How can a binder cover a greasy patch without stranding the charges around it? The cofilin/tropomyosin-type actin-binding protein of Trichomonas vaginalis poses this problem at a helical site where exposed leucine, isoleucine and valine lie among lysines, arginines and an aspartate. The starting design is a 72-residue minibinder that faces this site with a β-sheet.

Target sequence: MSDCSDPAIREAYEEVRKDDIDTNWLLITYAEGSDKVWTLVGKGNGGLDELKEHLNENFRGFGYLRCTTGDELSVRSKFVFITFCGDKVRLIHRTKLTVHKADVIRVIEQISISVDVSHVNDLTMEDINARLNKAGGAHYTN

Starting design: EEEEIIVDVRYIEEEDDDDDDVIEIYEFDAGDGEYYYFIILYDPDEGTEYYVIYYQVGNRLTFIKVFRRRIQ

Co-folded model of the target and the binder:
């Protein structure tokens, strides 16, 4: 079990979830010197491109991104939960990320889709939009 | 009666910093540059044992499955 109780994380989550606030992403990782305590890396309003500036081969953590999907009569916010574990992260630390995901989603509850990537270049809005459209397409296009 | 597949099994003991978790890693060399990793993680605070499986070929590590069992 890991500790995701830092108020900064919950506050960032509420900012991203509420679509009347500019903040549209957050990123968390383990606190320095711990494999059991989550801390906020950052948040902002620059979308996926800004979030990706924090990712590299040695990074492990979770991201949360608000996207909008457009339809002729409705624009809806969709929430993407991102699991990122760089390919230089040791297996022991990757395993802990895997088992601790449940603790994070108890705090970050509103999720439309989840993506799991190991390379920054695999994390694109093109892929995210495709996955969002597949998940919601039957409701919007029919 | 199936042909026996010879697989080298290596136990990997990884030292963790200040973590109370107990972690065992078993590497199965499946040949042809393919590996399976079977990880057992026990979290004493939660009382839960996790079983995690990864598959590796080349530089690509793929998550296969996680199981959990509450011990307490």

Every structure here is computed, and every statement about binding rests on a prediction, with nothing measured. Each candidate carries mutations in the binder and is compared with its parent, the working design, which is the best so far.

## Candidate 1: across the sheet

The mutations are D16E, L41I, Y50F and V66A. Binder D16 touches target I92 and forms a salt bridge with K96, while binder Y50 rests on target V99. Binder L41 and V66 only graze the helix.

Predicted binding is much weaker, and no reliable pose emerges. Each change looks conservative, but altered reach, branching and size may together spoil the fit.

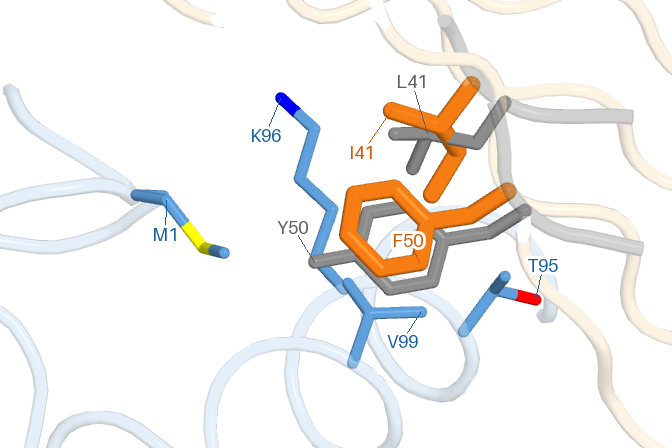
L41I and Y50F near target M1, T95, K96 and V99, with old side chains gray, new ones orange and target residues blue. The close-ups each come from a single predicted structure, whose polar contacts are dashed; the discussion ignores those that don't recur across predictions.

## Candidate 2: a methyl and a hydroxyl

I39V shortens a side chain lying against target L91 and T95, and Y50F removes the hydroxyl from the ring on target V99.

The pair is expected to hurt. Both residues keep their partners, so the contacts do not explain the loss.

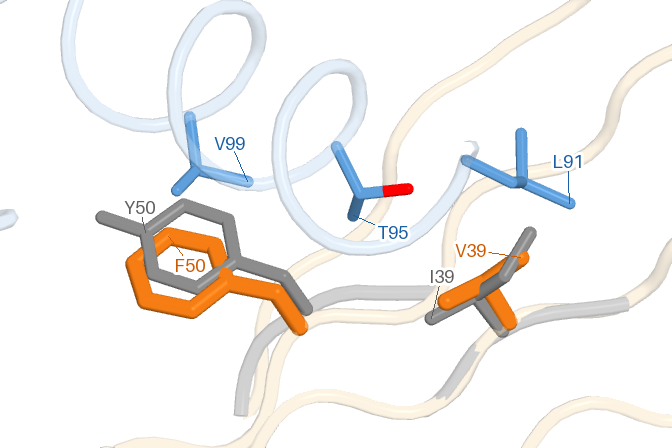
I39V and Y50F beside target L91, T95 and V99.

## Candidate 3: acids at the rim and center

D19E and D21E lengthen acids paired with target K96 and K36, respectively. I39D puts a charge against target L91 and T95, and L41M alters a light helix contact.

Predicted binding falls sharply, with no dependable pose. I39D is a plausible cause, because burying a carboxylate against leucine strips away its water without supplying a partner.

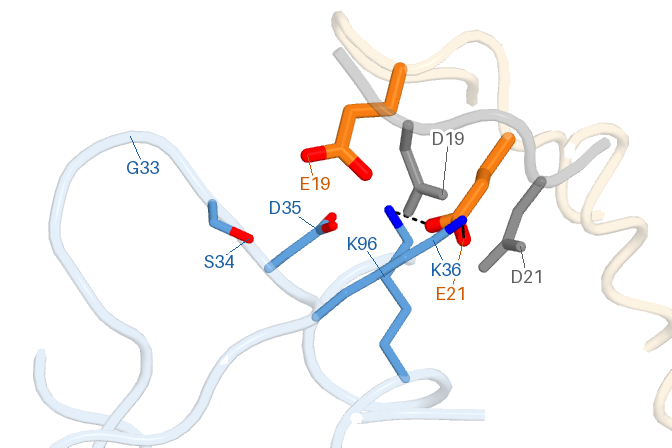
D21E and D19E near target D35, K36 and K96.

## Candidate 4: the first and fifth strands

E14Y replaces an acid that pairs with target R90 and touches I92. It comes with E13D, which has no steady partner, L61I against target R94, and V66L near target T98.

Predicted binding is stronger, and all four mutations enter the working design. Binder Y14 hydrogen-bonds to target R90 and lies against both R90 and I92, while binder Y54 gains contact with target T95. The new ring's packing may repay the lost salt bridge, although its effect is not isolated.

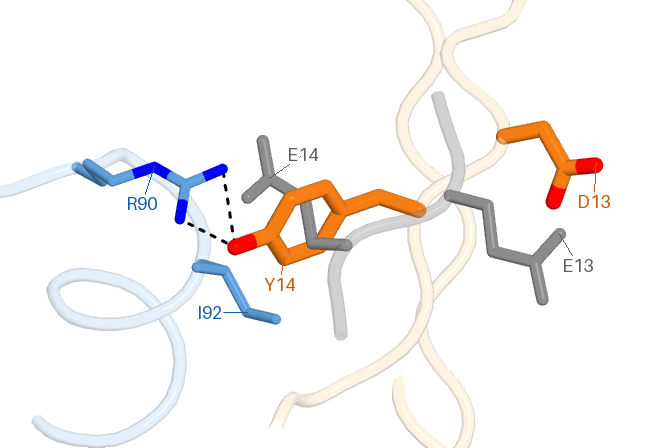
E14Y and E13D with target R90 and I92.

## Candidate 5: partners of a lysine

D21E and D43N alter two acids paired with target K36; binder D43 also hydrogen-bonds to the backbone of target M1. I23T changes a contact with target I92, and L66M a glancing one with T98 and V99.

This set weakens predicted binding. Binder M66 settles on target V99, but E21 and T23 disengage and N43 only brushes target M1. Losing both salt bridges probably outweighs the added packing.

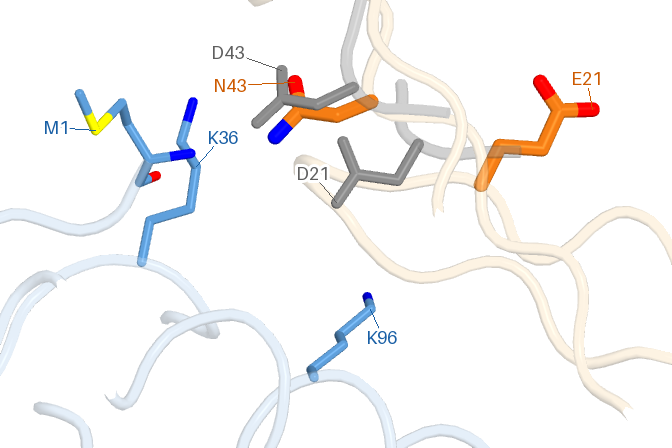
D21E and D43N near target M1, K36 and K96.

## Candidate 6: threonine and glutamine

I23T, at the contact with target I92, now comes with N59Q, in a loop that skims target D87 and H119.

Predicted binding is essentially unchanged, and the working design stays. Both positions keep their contacts, suggesting that I23T alone does not account for the previous loss.

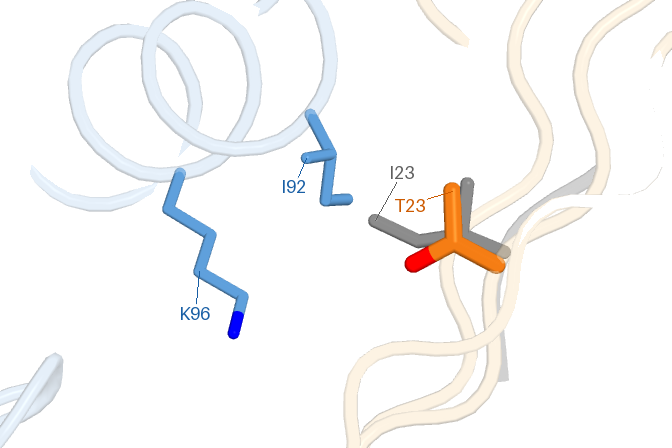
I23T beside target I92 and K96.

## Candidate 7: around the fourth strand

D43Q neutralizes the partner of target M1 and K36. Y50I and V52A shrink residues on target V99 and T95, and N59P stiffens the lightly touching loop.

The combination is expected to hurt badly, and the binder cannot be placed with confidence. Removing charge and packing together is a likely reason.

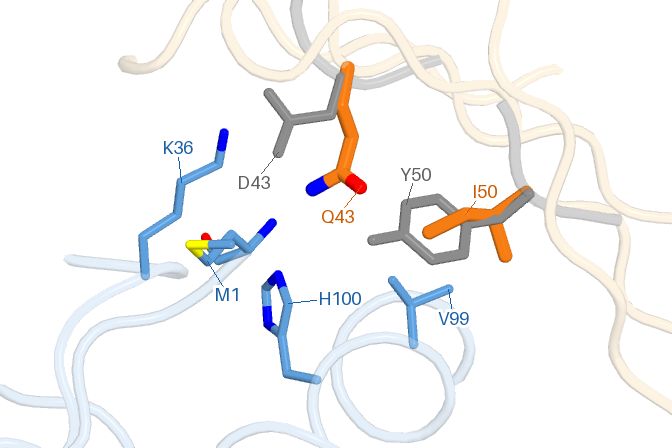
D43Q and Y50I, laid onto the working design's pose, near target M1, K36, V99 and H100.

## Candidate 8: two tyrosines

Y14D removes the ring on target R90 and I92, and Y37H puts a more polar ring by target L91. D21E lengthens a partner of target K36, while R60G removes a faint contact with target D122.

Much weaker binding is predicted, without a trustworthy pose. Reduced cover for target L91 and I92 may contribute, as may glycine loosening a strand.

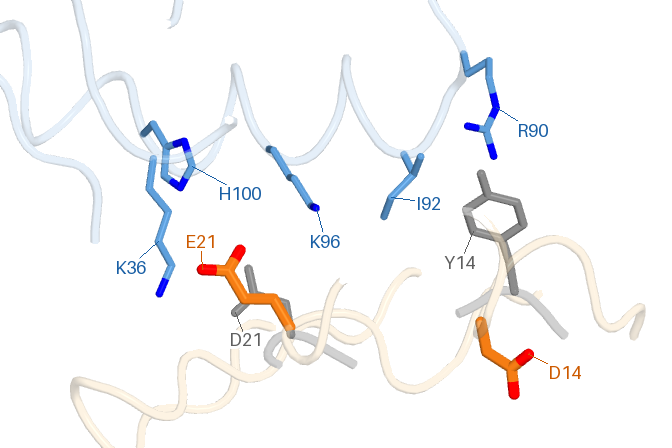
D21E and Y14D with target K36, R90, I92 and K96.

## Candidate 9: moving a ring

Y50V takes a ring away from target V99, and I61Y introduces one at the contact with target R94.

Predicted binding is weaker. Binder V50 still meets target V99 and Y61 additionally reaches target L91, but binder I23 and I25 lose their hold on target I92 and L91. The new contacts may come at the expense of better ones.

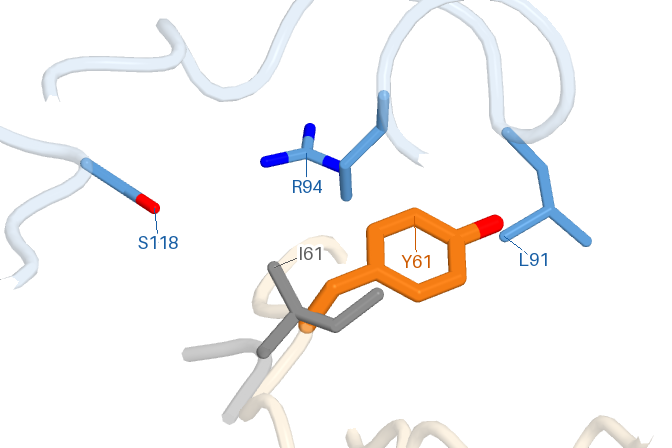
I61Y near target L91, R94 and S118.

## Candidate 10: reversing charges

D43K and E46R reverse two acids that bond to the backbone of target M1. D17Q removes a negative charge near target D35, and N59S shortens the peripheral loop residue.

Predicted binding drops steeply, leaving no clear pose. Repulsion from target K36, formerly paired with binder D43, probably exceeds any relief near target D35.

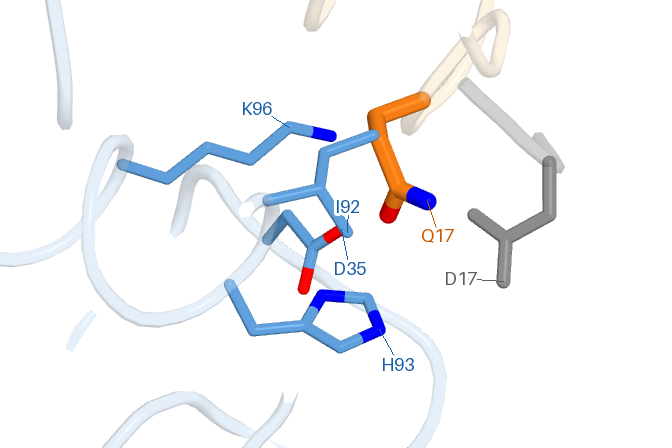
D17Q, laid onto the working design's pose, with target D35, I92, H93 and K96.

## Candidate 11: both ends of the helix

Y14A and I25T trim side chains covering target R90, I92 and L91. D19Y and D43A remove acids paired with target K96 and K36.

These mutations are expected to hurt greatly. No convincing pose remains, plausibly because nonpolar cover and charge pairing are reduced at once.

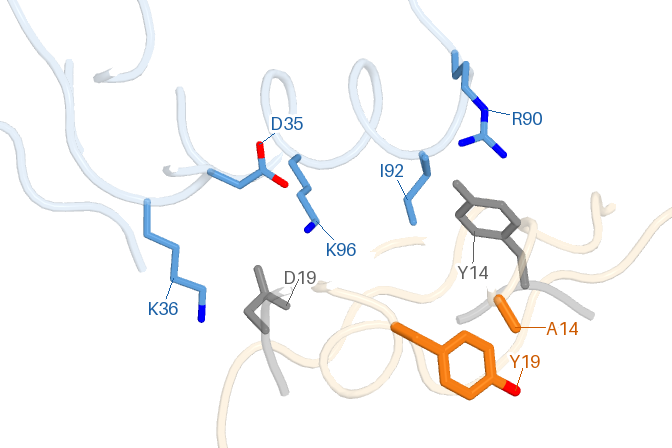
D19Y and Y14A, laid onto the working design's pose, near target K36, R90, I92 and K96.

## Candidate 12: the start of the helix

Y14F deletes the hydroxyl of the tyrosine bonded to target R90, and E15H replaces an acid grazing target I92. I25S and I39V shrink two residues on target L91.

Predicted binding is far weaker. The binder adopts a different pose in which, of the four, only V39 keeps a steady contact, with target L91. Thinner packing around that leucine may let the sheet slip.

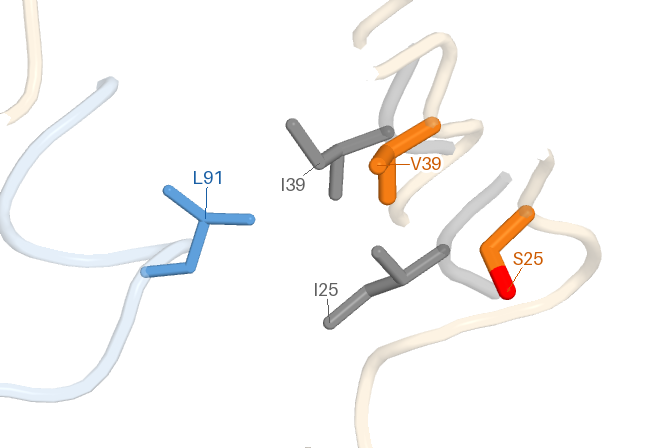
I39V and I25S at target L91, with the old binder laid onto the new pose.

## Candidate 13: redistributing bulk

I25A and Y37W shrink one neighbor of target L91 and enlarge another. L41F expands a residue just reaching target T95 and K96, and F63V reduces one on target T98.

The result is a large loss in predicted binding. Binder F41 now contacts target I92, T95, K96 and V99, but the pose shifts, binder A25 scarcely reaches target L91, and binder D19 trades target K96 for R90. The larger rings may push the helix out of register.

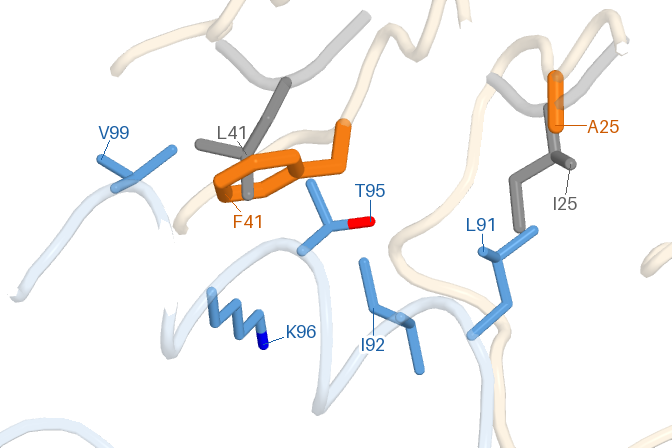
L41F and I25A against target L91, I92, T95, K96 and V99.

## Candidate 14: two light contacts

L41Q makes the residue near target T95 and K96 polar, and R60D reverses a charge at the fringe of target D122.

Predicted binding is much weaker, and the pose is uncertain. Glutamine may be costly to bury, or the new aspartate may repel target D122; even lightly touching residues can matter.

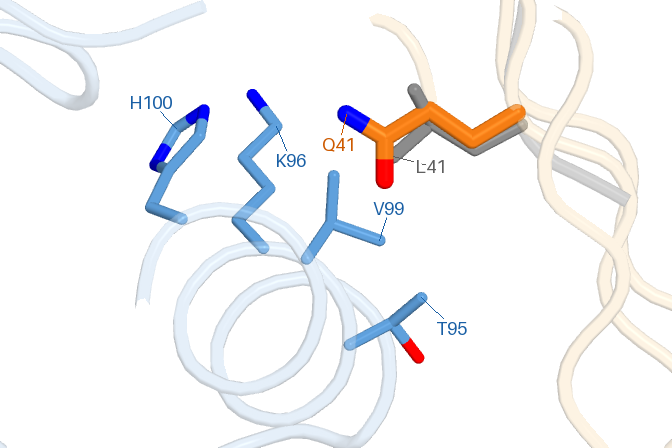
L41Q near target T95, K96, V99 and H100.

## Candidate 15: a longer acid

D43E adds a methylene to the partner of target M1 and K36. N59K changes the loop residue skimming target D87 and H119.

The pair is expected to help, and both are carried forward. Binder E43 keeps both interactions and adds a hydrogen bond to target H100, whereas K59 has no steady partner. Binder E15 and D16 also engage target R90, although some packing on target L91 and T95 is lost. Glutamate's reach is the likelier explanation, but it is not tested alone.

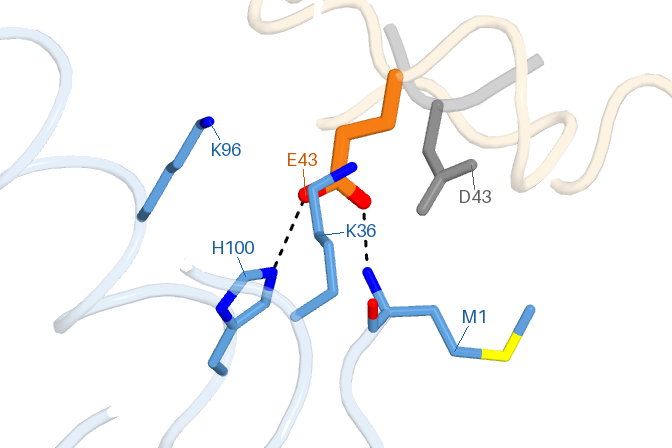
D43E with target M1, K36, K96 and H100.

## Candidate 16: loops and aromatics

I6V and E34R change loop residues with no steady target contact. Y54F alters a ring now only grazing target L91, and F63V removes one lying on target R94 and T98.

Stronger binding is predicted, so all four are kept. Binder F54 and V63 make little or no contact, but binder E15 gains a hydrogen bond to the backbone of target I92, and binder L66 settles on target T98. The sheet may seat better with less bulk, though the mutated residues' own contacts do not explain the gain.

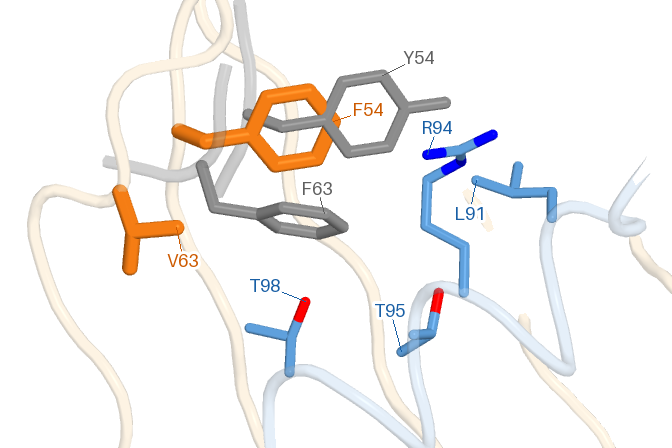
F63V and Y54F near target L91, R94, T95 and T98.

## The resulting interface

Candidate 16 is the best design overall, with a confidently modelled interface and much stronger predicted binding than the start. It carries I6V, E13D, E14Y, E34R, D43E, Y54F, N59K, L61I, F63V and V66L.

Final design: EEEEIVVDVRYIDYEDDDDDDVIEIYEFDAGDGRYYYFIILYEPDEGTEYYVIFYQVGKRITVIKLFRRRIQ

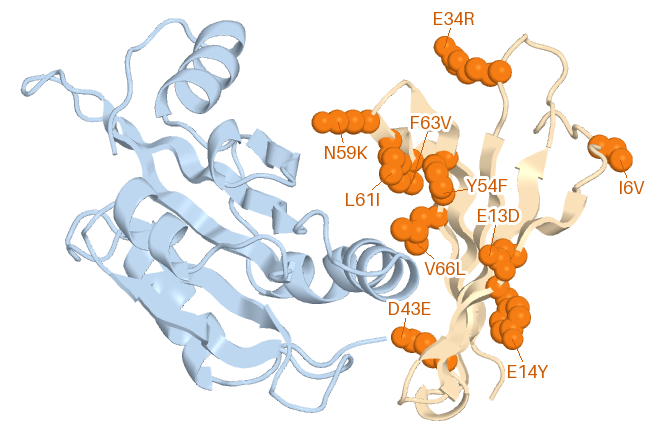
The final complex, with the target pale blue, the binder pale orange and side chains that differ from the start as orange spheres.

The predictions favor a nonpolar center of moderately sized side chains. Binder I23, I25, I39 and L41 cover target L91, I92 and T95, with threonine tolerated at position 23. Farther along, binder Y50 and L66 cover target V99, and L66 also meets target T98.

Around this center they favor acids: binder E15 for target R90, binder D17, D19 and D21 for target K96, and binder D21, E43 and E46 for target K36. Glutamate at position 43 also reaches target H100 and the backbone of M1. Binder Y14 arrives with a gain but has no steady contact in the final model.

The predictions disfavor sets of mutations that neutralize or reverse position 43, shrink I25 or I39, replace Y50, or put charged, polar or bulky groups at positions 39 and 41. Because every candidate combines mutations, these preferences are inferred from patterns across the series.